Biochemist: How does a nanobody grip a surface where greasy and aromatic side chains lie among charged ones, which are costly to strip of water? The target is a phosphotransferase system EIIB component type 2/3 domain-containing protein from Erysipelotrichaceae.

Target sequence: MKKIILLCIHGMSAHLIAQKLQEALPETEIISMGIEQLAINDEISQILLAPQIRYCENELKNTYPNILIQVISMDNYASMDVMGIIEECKI

Starting nanobody: QVQLQESGGGLVQAGGSLRLSCVASGRSVSNDFMVWFRQAPGKERKFVAAIKGRETDYAESVKGRFTISRDNAKNTVHLQMNSLKPEDTAVYYCHSARLPTFTSYWGKGTQVTVSS

Backbone model:
């Protein structure tokens, strides 16, 4: 089963977005996590960054070169545009 | 293990300036991402500015008005806030994060209130 992390600073918006993504992607496991709780294993294929933590993007790419790191745009995040997020982040 | 203490908040009129400080203790934070967030009542905590090494990043709403800087000798990060607006009113939090262990810490926050 493919696993995707939505990385955030713990907000209702991140939880709701992860729930909506999970509904749209029933064959993919969507896990929301705070930045303090990040745990990587071999099953993680992608990390989506909430726009509020985009400052971590380059360091995460350097640390985990085999994981696709994508920042969700503020527009798609604020509107909870699940299909836009899927397209933007190449899920 | 790291304690962060913010200071420099207060009440200021629109157009005014404030300088926030965040002093870290427990260990050096010179290799951490040091980040300012702010939280207005009833809203989610939002990114303001970050610094790691020489690299800085700013939220679009504060770019050109706020400047983040660090003084590694004092284990301190500053946020210079100029041209303050009422919408800048929030509790400002200092945040320290280090990858890959992703250990992070938060300060208790300092209130900034901008009146018109």
């Amino acid at each position: 089963m493919k696993k995707i992390i939505l990385l955030c600073i713990h907000g209702m918006s991140a939880h709701l977005i992860a729930q909506k993504l999970q509904e749209a992607l029933p064959e993919t496991e969507i896990i929301s996590m705070g930045i303090e709780q990040l745990a990587i294993n071999d099953e993680i294929s992608q990390i989506l960054l909430a726009p509020q933590i985009r400052y971590c993007e380059n360091e995460l790419k350097n640390t985990y070169p085999n994981i696709l790191i994508q920042v969700i745009s503020m527009d798609n995040y604020a509107s909870m545009d699940v299909m836009g997020i899927i397209e933007e982040c190449k899920i | 293990q790291v304690q962060l203490q913010e200071s420099g908040g207060g009440l200021v009129q629109a157009g005014g300036s404030l300088r926030l400080s965040c002093v870290a203790s427990g260990r050096s934070v010179s290799n951490d991402f040091m980040v300012w967030f702010r939280q207005a009542p009833g809203k989610e905590r939002k990114f303001v500015a970050a610094i790691k090494g020489r690299e800085t990043d700013y939220a679009e709403s504060v770019k050109g008005r706020f400047t983040i800087s660090r003084d590694n000798a004092k284990n301190t990060v500053h946020l210079q806030m100029n041209s303050l607006k009422p919408e800048d009113t929030a509790v400002y939090y200092c945040h320290s994060a280090r990858l890959p262990t992703f250990t992070s810490y938060w300060g208790k926050g300092t209130q900034v209130t901008v009146s018109s």

Structural biologist: Every structure and binding effect here is computed, and however believable, none is measured. Numbering runs sequentially along each chain, with no antibody scheme. In the starting model, nanobody F33, V35, F37, F47 and A50 gather around target Y55, while CDR3 lies against target I35, E36, L38, E59 and L60.

Biochemist: Taking the best design so far as the parent each time, what comes of G53N in CDR2 with T103E and S104F in CDR3?

Structural biologist: This candidate is predicted to bind better and becomes the parent. S104 hydrogen-bonded to target E36, whereas F104 rests against I35 and E36. Positions 53 and 103 make no lasting contact before or after. Nearby, nanobody L99 trades target L60 for C56, F102 picks up L60 and Y64, and H95 leaves I35. Covering I35 with a ring may help, but the replacements came together, so none can claim the gain.

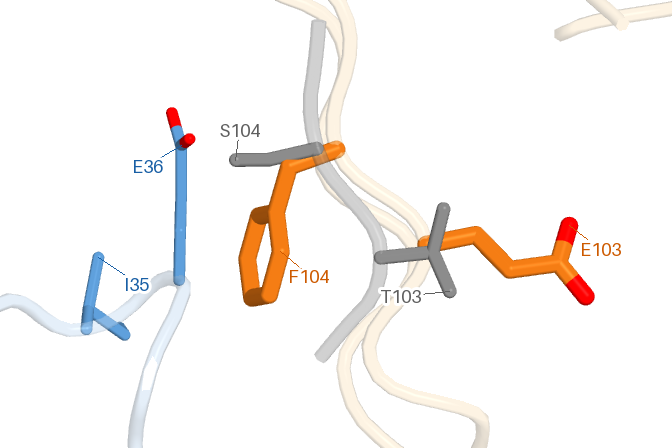
S104F and T103E near target I35 and E36, with old side chains gray, new ones orange and target residues blue. Dashes in these pictures mark polar contacts in a single prediction; the text counts only contacts that most of the models share.

Biochemist: What about L99K, in CDR3?

Structural biologist: It is predicted to bind far worse. The leucine lay against target C56 and E59, and the lysine candidate has no reliable pose. Despite the nearby glutamate, burying a charge here probably costs too much.

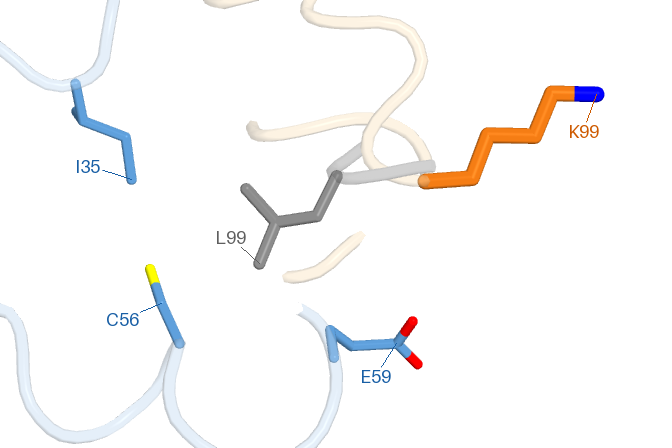
L99K overlaid on the parent's pose, with target I35, C56 and E59.

Biochemist: And F104H?

Structural biologist: Much worse binding is predicted. F104 covered target I35 and E36, and with histidine the complex cannot be placed confidently. A smaller, more polar ring may be a poor partner for isoleucine.

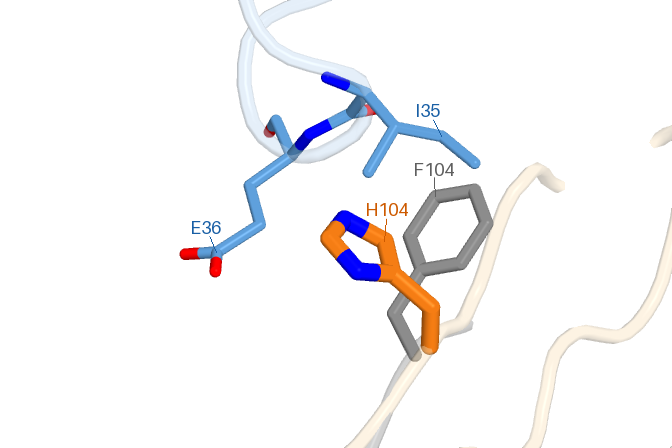
F104H beside target I35 and E36.

Biochemist: Suppose V35M in CDR1 is combined with F102M and F104N.

Structural biologist: That candidate is expected to bind far worse. In the parent, V35 touches target Y55, F102 meets L38, L60 and Y64, and F104 meets I35 and E36. No trustworthy pose remains. Losing both rings could strip away nonpolar cover, though the blame cannot be apportioned.

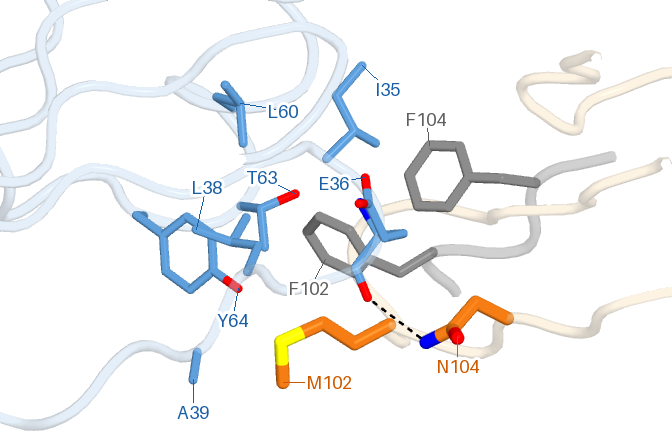
F102M and F104N among target I35, E36, L38, L60 and Y64.

Biochemist: How does F33L in CDR1 fare with P100A and F104V?

Structural biologist: The prediction is for far worse binding. F33 sat against target Y55 and E59, P100 only grazed E59 and T63, and F104 covered I35 and E36. The new pose is uncertain. Each side chain shrinks and proline's rigidity goes, so several causes are possible.

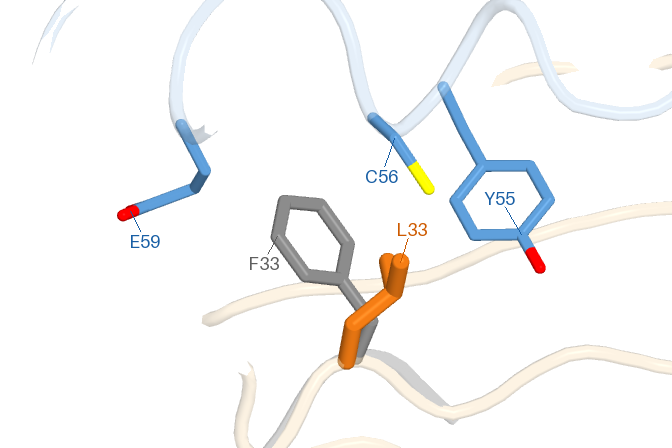
F33L superimposed on the parent's pose, near target Y55, C56 and E59.

Biochemist: What does K52R do in CDR2?

Structural biologist: It is predicted to bind about as well as the parent, which keeps its lysine. Both side chains form a salt bridge with target E59, so either positive group seems to serve.

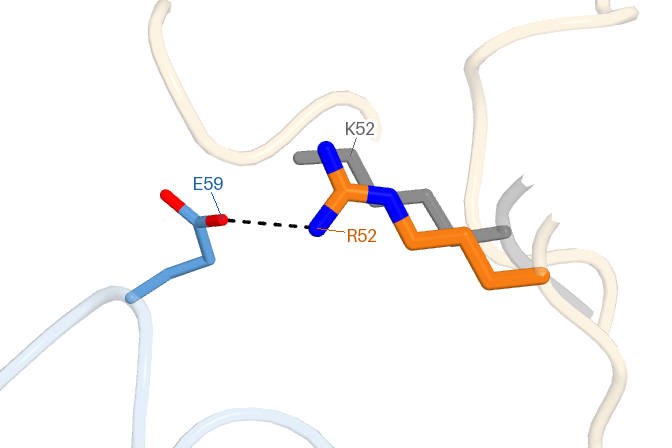
K52R next to target E59.

Biochemist: And proline in CDR3, L99P?

Structural biologist: This one is predicted to bind worse. Leucine's contacts with target C56 and E59 give way to an unresolved binding mode. Proline has less reach and constrains the backbone, and either could matter.

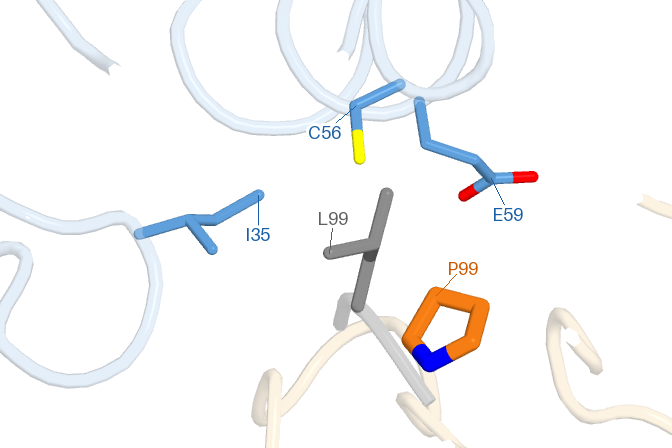
L99P with target I35, C56 and E59.

Biochemist: What if F33Y adds a hydroxyl?

Structural biologist: Predicted binding is essentially unchanged, so F33 stays. Tyrosine still leans on target Y55 and adds a hydrogen bond to its backbone, but no longer lies against E59. Nanobody F47 also gains contact with target R54. The new bond may only repay the cost of taking the hydroxyl out of water.

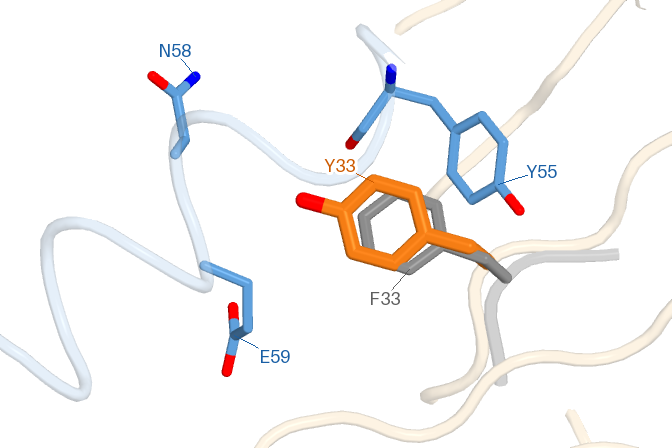
F33Y beside target Y55, N58 and E59.

Biochemist: What happens with Y58V, in CDR2?

Structural biologist: It should bind about the same, by prediction, and is not adopted. Y58 made a backbone hydrogen bond to target R54, which valine merely brushes. Apparently neither that bond nor the ring contributes much.

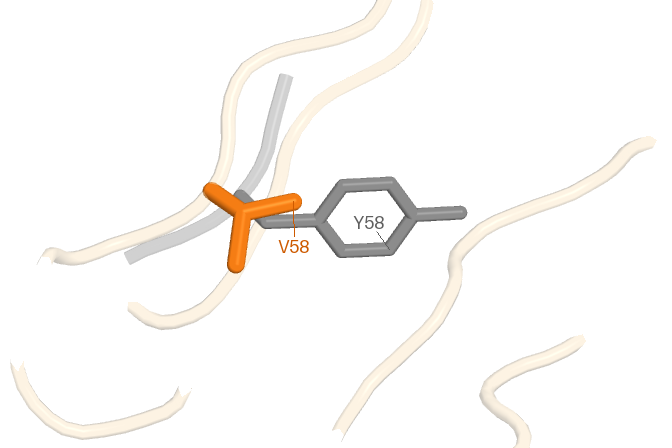
Y58V, with no target residue near enough to be drawn.

Biochemist: How about L99V?

Structural biologist: Valine is predicted to bind worse. It keeps leucine's contacts with target C56 and E59 and even adds L60, so the contacts alone don't explain the drop. Perhaps its short, branched side chain fills the space less well.

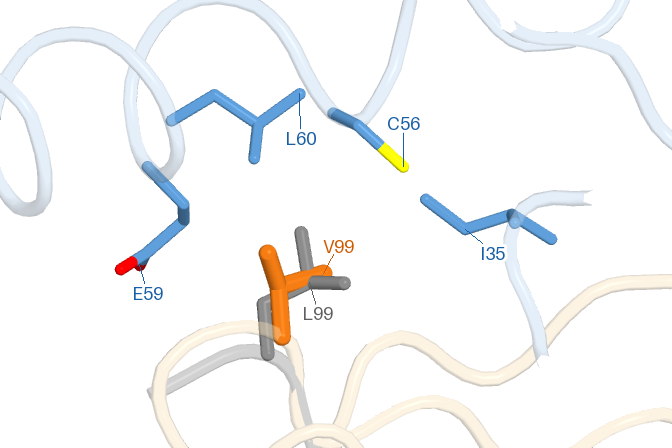
L99V among target I35, C56, E59 and L60.

Biochemist: And L99H?

Structural biologist: With histidine, the nanobody is predicted to bind much worse. No dependable pose replaces the one that held leucine against target C56 and E59. As with lysine, I suspect polar nitrogens suit this spot poorly.

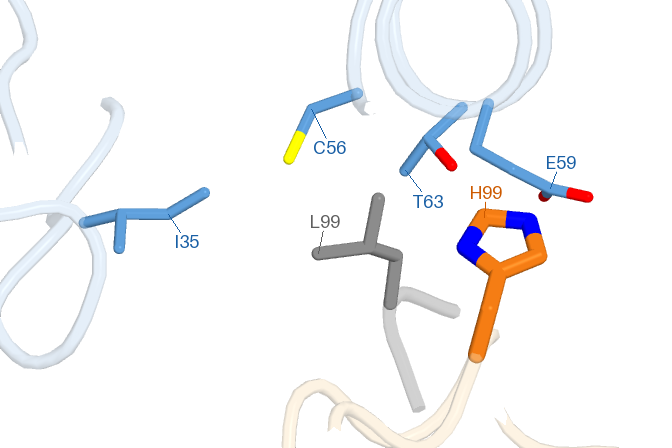
L99H laid over the parent's pose, with target I35, C56, E59 and T63.

Biochemist: Where does L99M come out?

Structural biologist: Level with the parent in predicted binding, so leucine remains. Methionine keeps target C56 and exchanges E59 for L60, while nanobody F102 loses L60. A nonpolar chain of similar bulk seems to do an equivalent job.

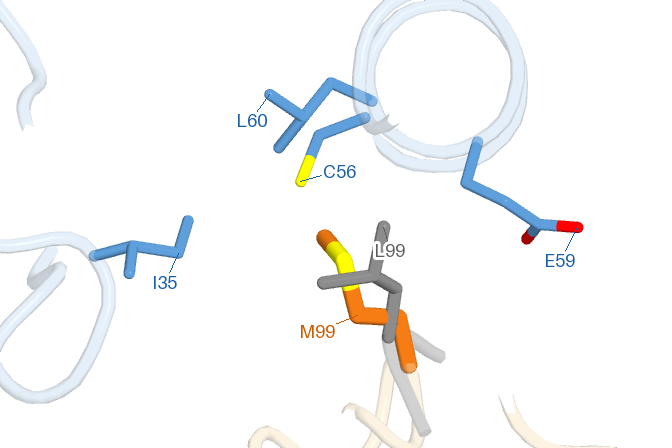
L99M near target I35, C56, E59 and L60.

Biochemist: What about L99F?

Structural biologist: The candidate is predicted to bind far better and takes over as parent. Phenylalanine preserves the contacts with target C56 and E59 and extends to I35. I infer that this site rewards a large nonpolar side chain. That would explain why methionine matches leucine, valine and proline fall short, and polar histidine fares badly despite its ring.

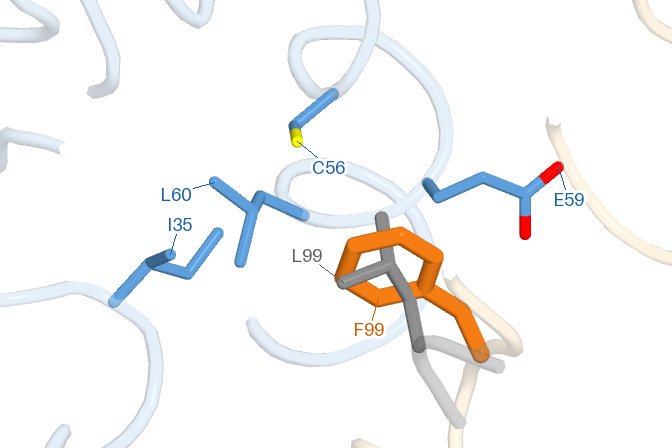
L99F with target I35, C56, E59 and L60.

Biochemist: On that parent, what does F33K do?

Structural biologist: It is predicted to bind worse. Lysine retains contact with target Y55, hydrogen-bonds to its backbone and forms a salt bridge with E59, which the ring only leaned on. Nanobody H95 gains contact and a hydrogen bond with Y55, and F104 reaches C56. But nanobody A50 loses target Y55, F99 loses I35 and F102 loses L38. The added polar bonds seem not to compensate for the lost ring and nonpolar contacts.

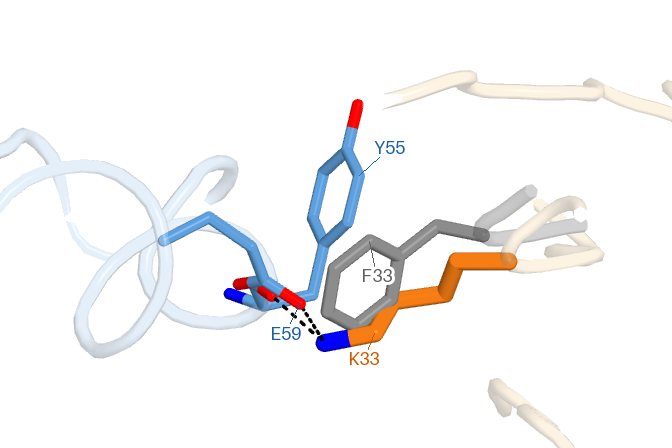
F33K beside target Y55 and E59.

Biochemist: And D57W, in CDR2?

Structural biologist: Better binding is predicted, making this the new parent. Aspartate's salt bridge with target R54 disappears, and tryptophan settles against Y55. An exposed ion pair competes with water, so covering more of the tyrosine is plausibly worth more.

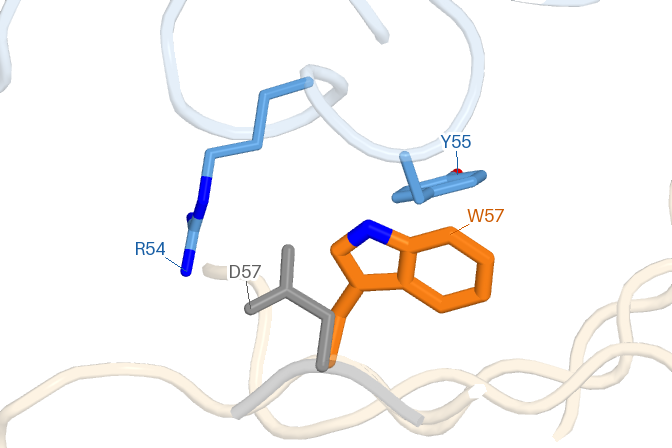
D57W near target R54 and Y55.

Biochemist: What follows from K52R, W57M and F99K together?

Structural biologist: They are predicted to make binding far worse. The parent paired K52 with target E59, W57 with Y55, and F99 with I35, C56 and E59, but this candidate yields no credible pose. Earlier, R52 alone was neutral and K99 alone very damaging, so the lysine is the leading suspect. W57M may contribute too.

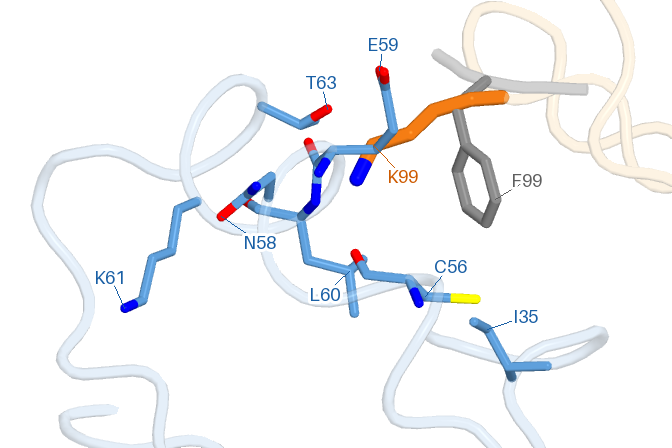
F99K placed on the parent's pose, with target residues including I35, C56, E59 and L60.

Biochemist: Which design is best overall?

Structural biologist: The one carrying G53N, D57W, L99F, T103E and S104F. It is predicted to bind far better than the start, with a confidently modelled interface.

Final nanobody: QVQLQESGGGLVQAGGSLRLSCVASGRSVSNDFMVWFRQAPGKERKFVAAIKNRETWYAESVKGRFTISRDNAKNTVHLQMNSLKPEDTAVYYCHSARFPTFEFYWGKGTQVTVSS

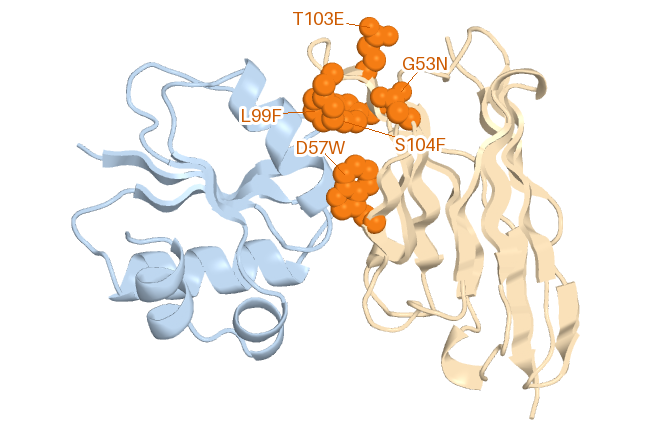
The whole final complex, with the target pale blue, the nanobody pale orange and side chains that differ from the start as orange spheres.

Biochemist: So what does this target want from a binder?

Structural biologist: The predictions favor broad nonpolar cover on two neighboring patches. Target Y55 is enclosed by nanobody F33, V35, F37, F47, A50 and W57. Position 33 does best with phenylalanine or tyrosine, and 57 prefers tryptophan to aspartate. On the other patch, phenylalanine is favored at 99, against target I35, C56 and E59, and at 104, against I35 and E36. F102 covers target L38, L60, T63 and Y64, though it was never replaced alone.

Polar contacts complete the modelled interface. Either lysine or arginine at 52 pairs with target E59, and the untested framework residues E44 and W106 hydrogen-bond to target M12 and S13, and to E36, respectively. Position 58 tolerates valine. The predictions argue against short or polar side chains at 99, histidine at 104, and giving up the ring at 33 for a salt bridge.